Q: A tryptophan sits on one helix of our target, a PriCT-2 domain-containing protein from Alistipes ihumii, in a site that mixes oily and charged side chains.

The target sequence is: MMYTDEISNEIRDASFLPKKKITEHKTMNPEYCFSLVETLVDELRKRKANIAENRSDRYAIGCSLASELKERGRAFFHTVSSLSAKYDARKCNRQYDRCLIHCDRYTLDTFFRYCKEAWLRW

The starting nanobody is: QVQLVESGGGLVQAGGSLRLSCAASGSIFSINVMGWYRQAPGKERELVAAIFFNGKTFYADSVKGRFTISRDNAKNTVYLQMNSLKPEDTAVYYCNFTQLGTGYSDDPFLNYWGKGTPVTVSS

Predicted complex (target, then binder):
């Protein structure tokens, strides 16, 4: 079983642990799901709500988007990441490539929770 | 909490029209989605149409061009205009209200469902 130790290490880092996958929106129509994420990303941009400032949050958001949207989530990840002054397009692409490989324990619930946290601060 | 009051529905001949309404009240947050699902006997519940707080809409392929969803944000009411109805549209139609929560619960969304409104389209 390849990556058993790597998976165990990711689970031990509490800042990266994904939430349980039991919400109804995990069974959403894929195009509805895309529209929901698009709407939330657009709201984050309009409000200039930077939810991906630190590395661990950005990685979790990237993995969350990649888990459901795969390659279609890349543009959203760029938009969310671009709200930080630290944004670099090439680095962002490499980070998303890693998320595409390592997102198997994530769901979109992680991204939704970051949106909820941003909303609470407003 | 959010309460949903549905109206509309009933029996109609193929080719006819019906308009469904669903009014939401209670603790309404600004980031929400209102929509309609339907369930025919022996089938899974399916999304029919949804409208986001910003007016963006979504339609299932089976209803595109025949159904129109709209919302009145001042009244927190969603409408589904169903035209050119077919026997295949026969189902119980459920209103759904989904909003981004504000508490510290694990679930980021709060979902509310209507009790359902039967629609029968006769040939």
């Amino acid at each position: 079983m390849m990556y058993t130790d790597e998976i165990s290490n990711e689970i031990r880092d509490a800042s990266f642990l994904p939430k349980k996958k039991i919400t109804e929106h995990k069974t959403m129509n894929p195009e509805y799901c895309f529209s929901l994420v698009e709407t939330l990303v657009d709201e984050l941009r309009k409000r200039k709500a930077n939810i991906a400032e630190n590395r661990s949050d950005r990685y979790a958001i990237g993995c969350s988007l990649a888990s459901e949207l795969k390659e279609r989530g890349r543009a959203f990840f760029h938009t969310v990441s671009s709200l930080s002054a630290k944004y670099d397009a090439r680095k962002c692409n490499r980070q998303y490539d890693r998320c595409l490989i390592h997102c198997d324990r994530y769901t979109l619930d992680t991204f939704f929770r970051y949106c909820k946290e941003a909303w609470l601060r407003w | 909490q959010v309460q949903l009051v549905e109206s509309g529905g009933g029996l109609v001949q193929a080719g006819g029209s019906l308009r469904l309404s669903c009014a939401a009240s209670g603790s309404i947050f600004s980031i929400n989605v209102m929509g309609w699902y339907r369930q025919a006997p022996g089938k899974e519940r399916e999304l029919v149409a949804a409208i986001f707080f910003n007016g963006k809409t979504f339609y299932a392929d089976s209803v595109k061009g025949r159904f129109t969803i709209s919302r009145d944000n001042a009244k927190n009411t969603v409408y589904l205009q169903m035209n050119s109805l077919k026997p295949e549209d026969t189902a119980v139609y459920y209103c759904n209200f989904t909003q981004l929560g504000t508490g510290y619960s694990d679930d980021p969304f709060l979902n509310y469902w209507g009790k359902g409104t039967p629609v029968t389209v006769s040939s």

How do they meet?

A: Numbering each chain sequentially, the binder's CDR1 touches that tryptophan, target W119. CDR2 covers the target helix bearing Y32 and T39, while CDR3 lies against target F112 and K116. All structures and binding effects here are model predictions, and experiments might show otherwise.

Q: The first mutant changes the binder's F to Q at position 53 and P to G at position 108. F53 rests on target T39 and E43, and P108 on target F112 and R113. What happens?

A: The pair is predicted to weaken binding greatly, so the starting design remains the baseline. Both new residues only graze the target, and the binder shifts. Losing two rings probably removes too much packing surface.

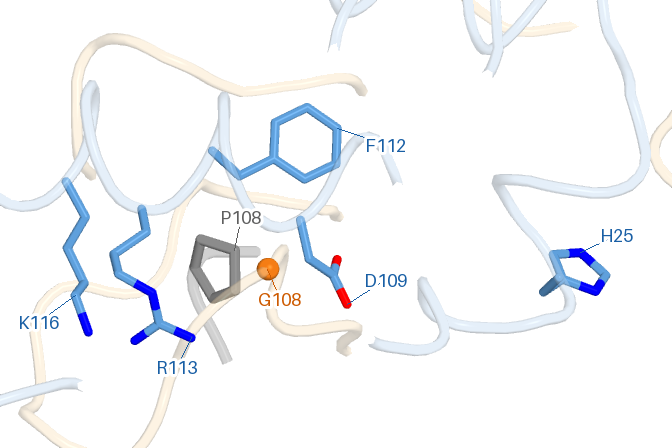
P to G at binder position 108 near target F112 and R113, with the old side chain gray, the new one orange and target residues blue. Here and below, any dashes link polar atoms that lie close in one sampled model; the text goes by what most predictions agree on, which may be fewer bonds.

Q: What about G to R at position 103 with F to L at position 109? G103 makes a backbone hydrogen bond to target K116, and F109 contacts target L36 and F112.

A: This mutant is predicted to strengthen binding and becomes the baseline. R103 leans on target L120, and L109 keeps F112. Binder T102 gains a backbone bond to K116, and binder P108 reaches target D109. CDR3 may sit better, though neither edit can be credited alone.

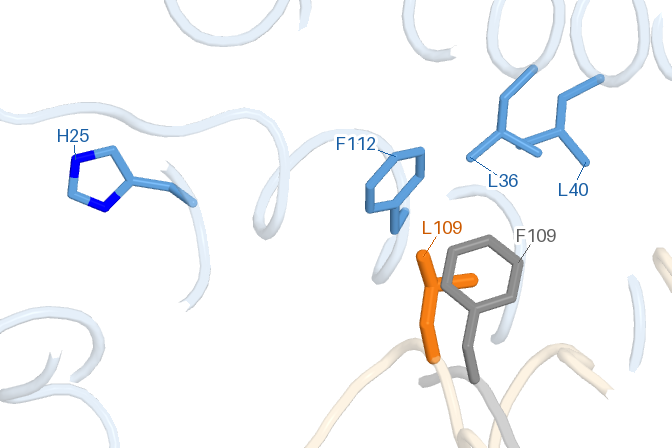
F to L at binder position 109, beside target L36 and F112.

Q: And L to F at position 100, where the leucine touches target C115 and W119?

A: The edit is predicted to be beneficial and is carried forward. F100 keeps both neighbors and adds target L40, F112 and K116. The broader ring likely fills this largely hydrophobic hollow between helices more fully.

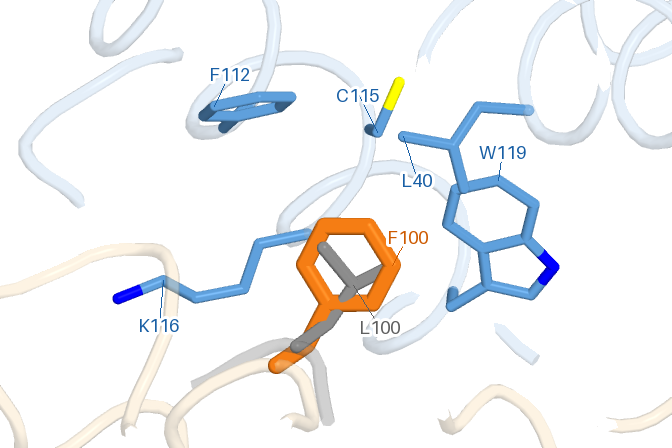
L to F at binder position 100, among target L40, F112, C115, K116 and W119.

Q: Take S to Q at position 30 and A to Y at position 50. S30 grazes target R47, and A50 sits against target Y32.

A: Together they are predicted to be strongly deleterious and are dropped. Q30 hydrogen-bonds to R47 and Y50 to target S35, but the binder moves, and its L47 and F58 leave Y32. A bulky ring at 50 may crowd the space around that target tyrosine.

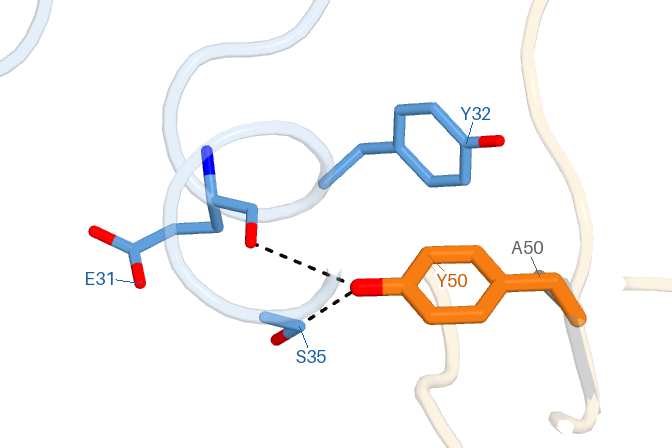
A to Y at binder position 50, near target Y32 and S35.

Q: How about S to N at position 105 with P to T at position 108? S105 has a backbone bond to target K116, and P108 lies on target D109, F112 and R113.

A: The combination is predicted to be neutral, leaving the baseline unchanged. T108 hydrogen-bonds to D109 and packs against F112, R113 and K116. In the shifted pose, however, N105 has no lasting contact and binder T102 loses its bond to K116. Gains and losses may cancel.

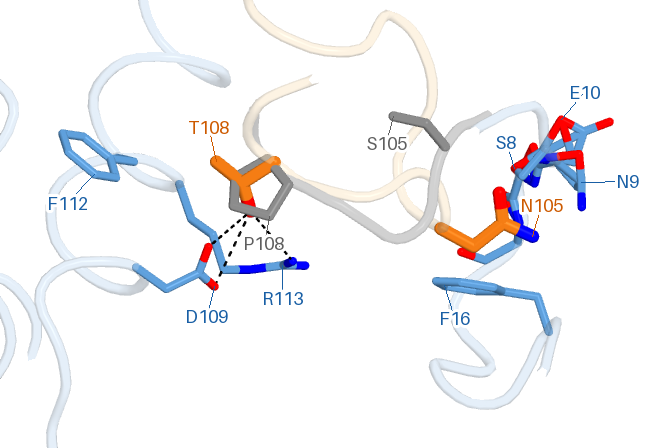
P to T at binder position 108 and S to N at position 105, with the old binder overlaid on the new pose, near target D109, F112 and R113.

Q: Consider F to H at position 58 and R to W at position 103. F58 covers target N29, E31 and Y32, while R103 brushes target L120.

A: This pairing is predicted to weaken binding sharply and is not kept. H58 retains E31 and Y32, and W103 lies on target E117 and L120. The pose changes, and binder S105 loses its backbone bond to K116. Histidine may be too polar here, or tryptophan may displace CDR3.

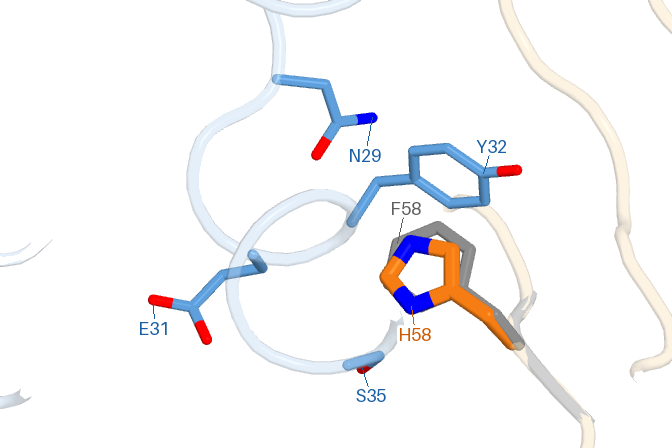
F to H at binder position 58, with the old binder overlaid on the new pose, near target N29, E31 and Y32.

Q: What of N to I at position 32 and Y to P at position 104? Neither binder residue has a steady target contact.

A: These edits are predicted to strengthen binding, giving a new baseline. As the pose adjusts, binder I32 and F53 meet target W119 while binder I31 leaves it, and binder F100 leaves target F112. P104 grazes target R113 and K116, and R103 replaces T102 in backbone bonding to K116. Isoleucine plausibly suits the tryptophan's oily face, and proline may stiffen CDR3, but their contributions cannot be separated.

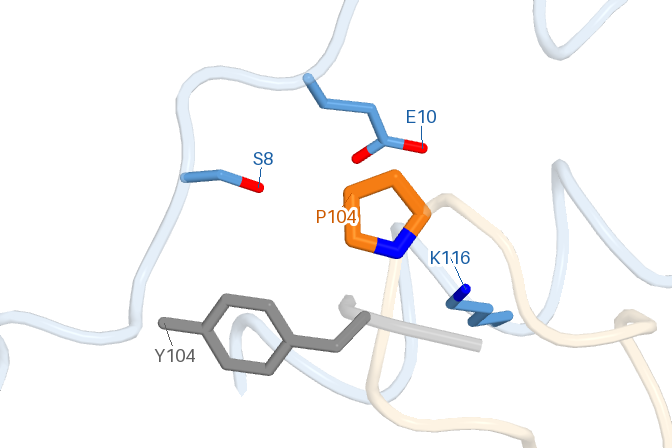
Y to P at binder position 104, with the old binder overlaid on the new pose, alongside target S8, E10 and K116.

Q: Next is G to R at position 101 with P to A at position 108. G101 skims target K116, and P108 still contacts target D109, F112 and R113.

A: The effect is predicted to be neutral, so the baseline stands. R101 also only skims K116, while A108 keeps F112 and R113 and makes a backbone bond to D109. Binder S105 gains a backbone bond to R113 as R103 loses its own to K116, perhaps an even trade.

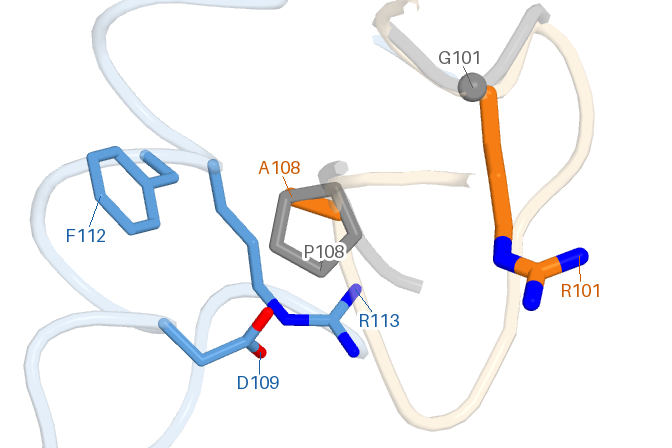
P to A at binder position 108 and G to R at position 101, with target D109, F112 and R113.

Q: Suppose we change F to V at position 52 and P to N at position 108. F52 spans target Y32, S35, L36 and T39, and P108 has the same neighbors as before.

A: That is predicted to be deleterious and is set aside. N108 hydrogen-bonds to target D109 and K116, but the binder shifts and V52 reaches only T39. Since position 108 tolerates other residues, the lost ring at 52 is the likelier cause.

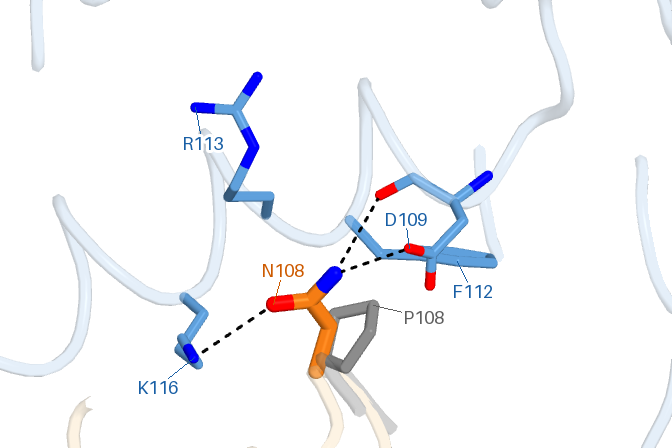
P to N at binder position 108, with the old binder overlaid on the new pose, near target D109, F112, R113 and K116.

Q: And F to L at position 100 with R to S at position 103? F100 touches target L40, C115, K116 and W119, and R103 has its backbone bond to K116.

A: The mutant is predicted to weaken binding and is not adopted. Both positions keep their partners, but the pose moves: binder F53 leaves target T39 and W119, and binder F58 leaves target Y32, though other contacts form. Leucine may fill the hollow less snugly.

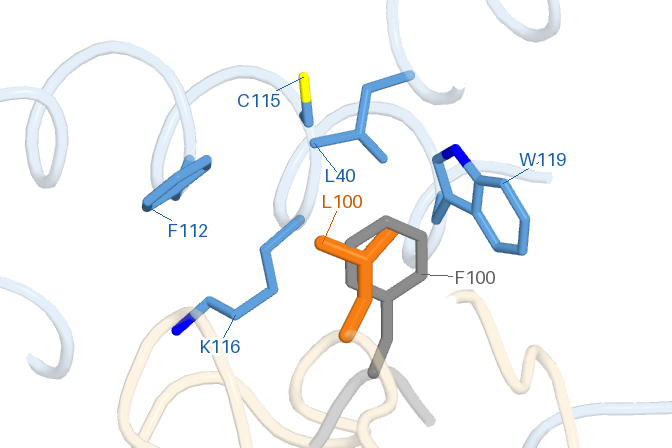
F to L at binder position 100, surrounded by target L40, F112, C115, K116 and W119.

Q: What follows from F to W at position 52 and G to N at position 101? F52 lies along the target helix from Y32 to T39, and G101 is just in reach of target K116.

A: The result is predicted to be highly deleterious, and the baseline holds. W52 keeps the same neighbors, and N101 gains a backbone bond to K116. Yet the binder shifts, and its F58 loses target E31 and Y32. The larger ring may lever CDR2 away.

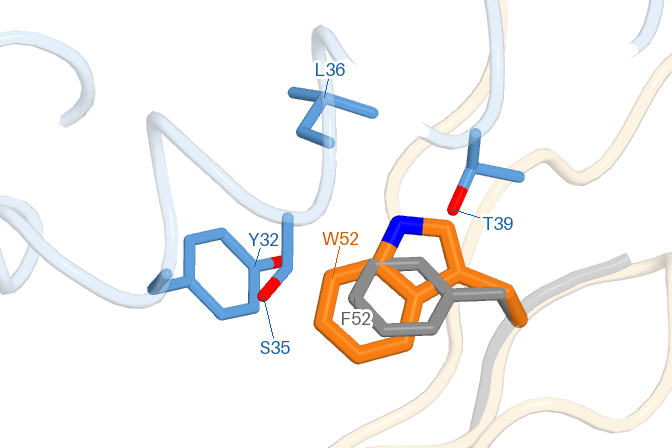
F to W at binder position 52, with the old binder overlaid on the new pose, against target Y32, S35, L36 and T39.

Q: How does F to L at position 58 fare alone? The phenylalanine now rests on target E31 and Y32.

A: It is predicted to be neutral, so F58 stays. L58 keeps both contacts, and a shift brings binder N54 against target T39. A hydrophobic side chain seems sufficient here, even without a ring.

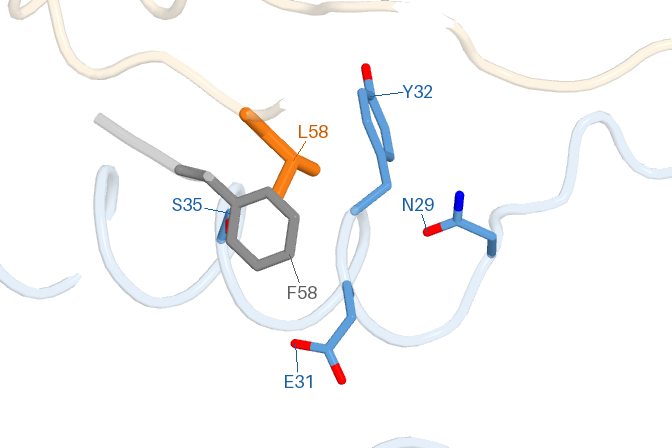
F to L at binder position 58, beside target E31 and Y32.

Q: Try A to L at position 50 and F to N at position 52. Both old residues touch target Y32, and F52 also covers target S35, L36 and T39.

A: This is predicted to weaken binding severely and is discarded. L50 still meets Y32, but N52 contacts only T39, with a hydrogen bond. The binder moves, pulling its L47 and F58 off Y32 and its F53 off target W119. Crowding at 50 and lost packing at 52 could both contribute.

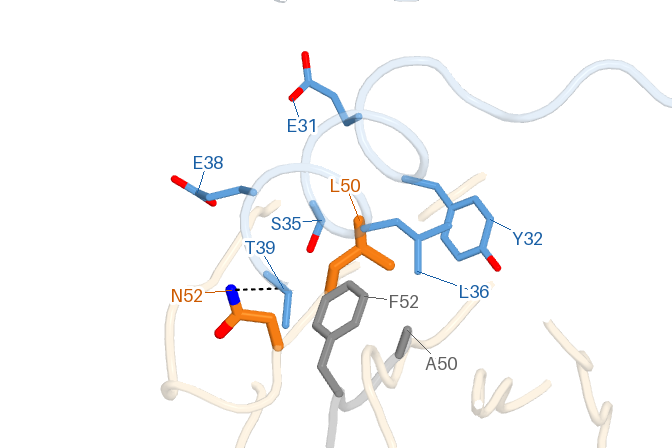
A to L at binder position 50 and F to N at position 52, near target Y32, S35, L36 and T39.

Q: What about just F to Y at position 52, where the ring contacts target Y32, S35, L36 and T39?

A: The added hydroxyl is predicted to be deleterious, so F52 remains. Y52 keeps those neighbors and hydrogen-bonds to S35 and the backbone of L36, while binder V33 loses target Y32. The new bonds may not repay the cost of burying a polar group in a snug space.

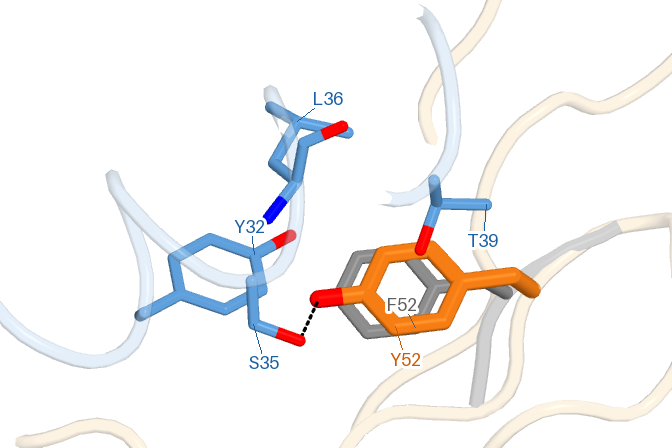
F to Y at binder position 52, against target Y32, S35, L36 and T39.

Q: Then S to P at position 30 and P to A at position 104? S30 brushes target W119, and P104 lightly touches target R113 and K116.

A: The two are predicted to weaken binding and are left out. P30 packs against W119, and A104 still grazes K116. The contacts do not explain the decline, though loop shape might.

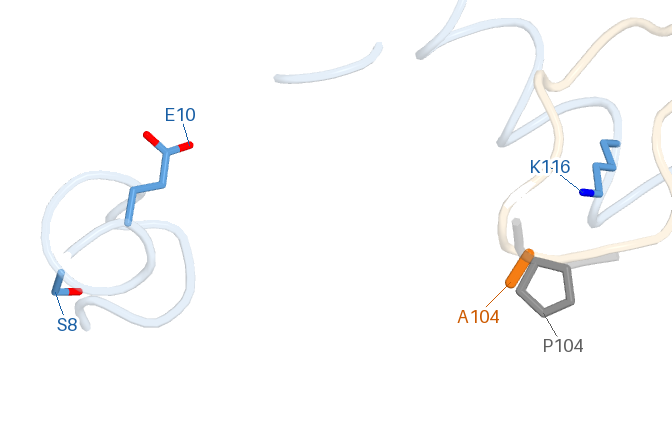
P to A at binder position 104, with target S8, E10 and K116.

Q: And F to L at position 100 with P to D at position 104? F100 sits among target L40, C115, K116 and W119, and P104 skims target R113 and K116.

A: This mutant is predicted to be deleterious and is not retained. L100 keeps the same neighbors, but D104 finds no steady partner. In the altered pose, binder N54 hydrogen-bonds to target D42, while binder R103 loses K116 and binder F53 loses target T39. Poorer filling and a looser loop are both plausible causes.

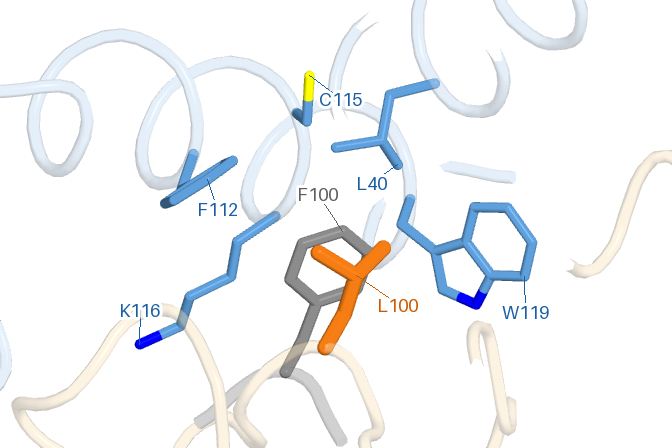
F to L at binder position 100, near target L40, C115, K116 and W119.

Q: Which design is best overall?

A: The one carrying I32, F100, R103, P104 and L109. It is predicted to bind far more strongly than the start, with a confidently modelled interface.

Its sequence is: QVQLVESGGGLVQAGGSLRLSCAASGSIFSIIVMGWYRQAPGKERELVAAIFFNGKTFYADSVKGRFTISRDNAKNTVYLQMNSLKPEDTAVYYCNFTQFGTRPSDDPLLNYWGKGTPVTVSS

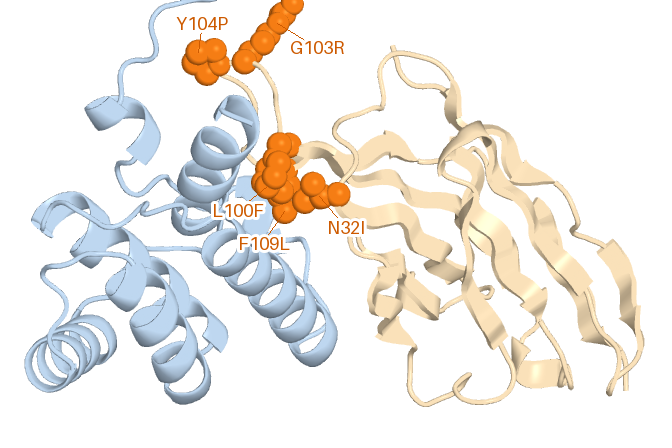
The final complex, with the target pale blue, the binder pale orange and side chains that differ from the start as orange spheres.

Q: What does this target want from a binder?

A: The predictions favor closely fitted hydrophobic packing. Binder position 100 prefers phenylalanine to leucine between target L40, C115, K116 and W119. Position 52 prefers phenylalanine along the helix from target Y32 to T39, and every mutant replacing it fares worse. Binder V33, L47, a small A50 and phenylalanine or leucine at 58 surround target Y32, while binder I32 and F53 cover target W119.

In CDR3, the favored design keeps proline at 104, leucine at 109 against target F112, and a backbone bond from 103 to target K116. Position 108 appears to accept proline, alanine or threonine. Binder K56 supplies a salt bridge to target E38. The predictions argue against bulk at 50, stripping the ring from 53, and trading well-fitted packing for extra hydrogen bonds.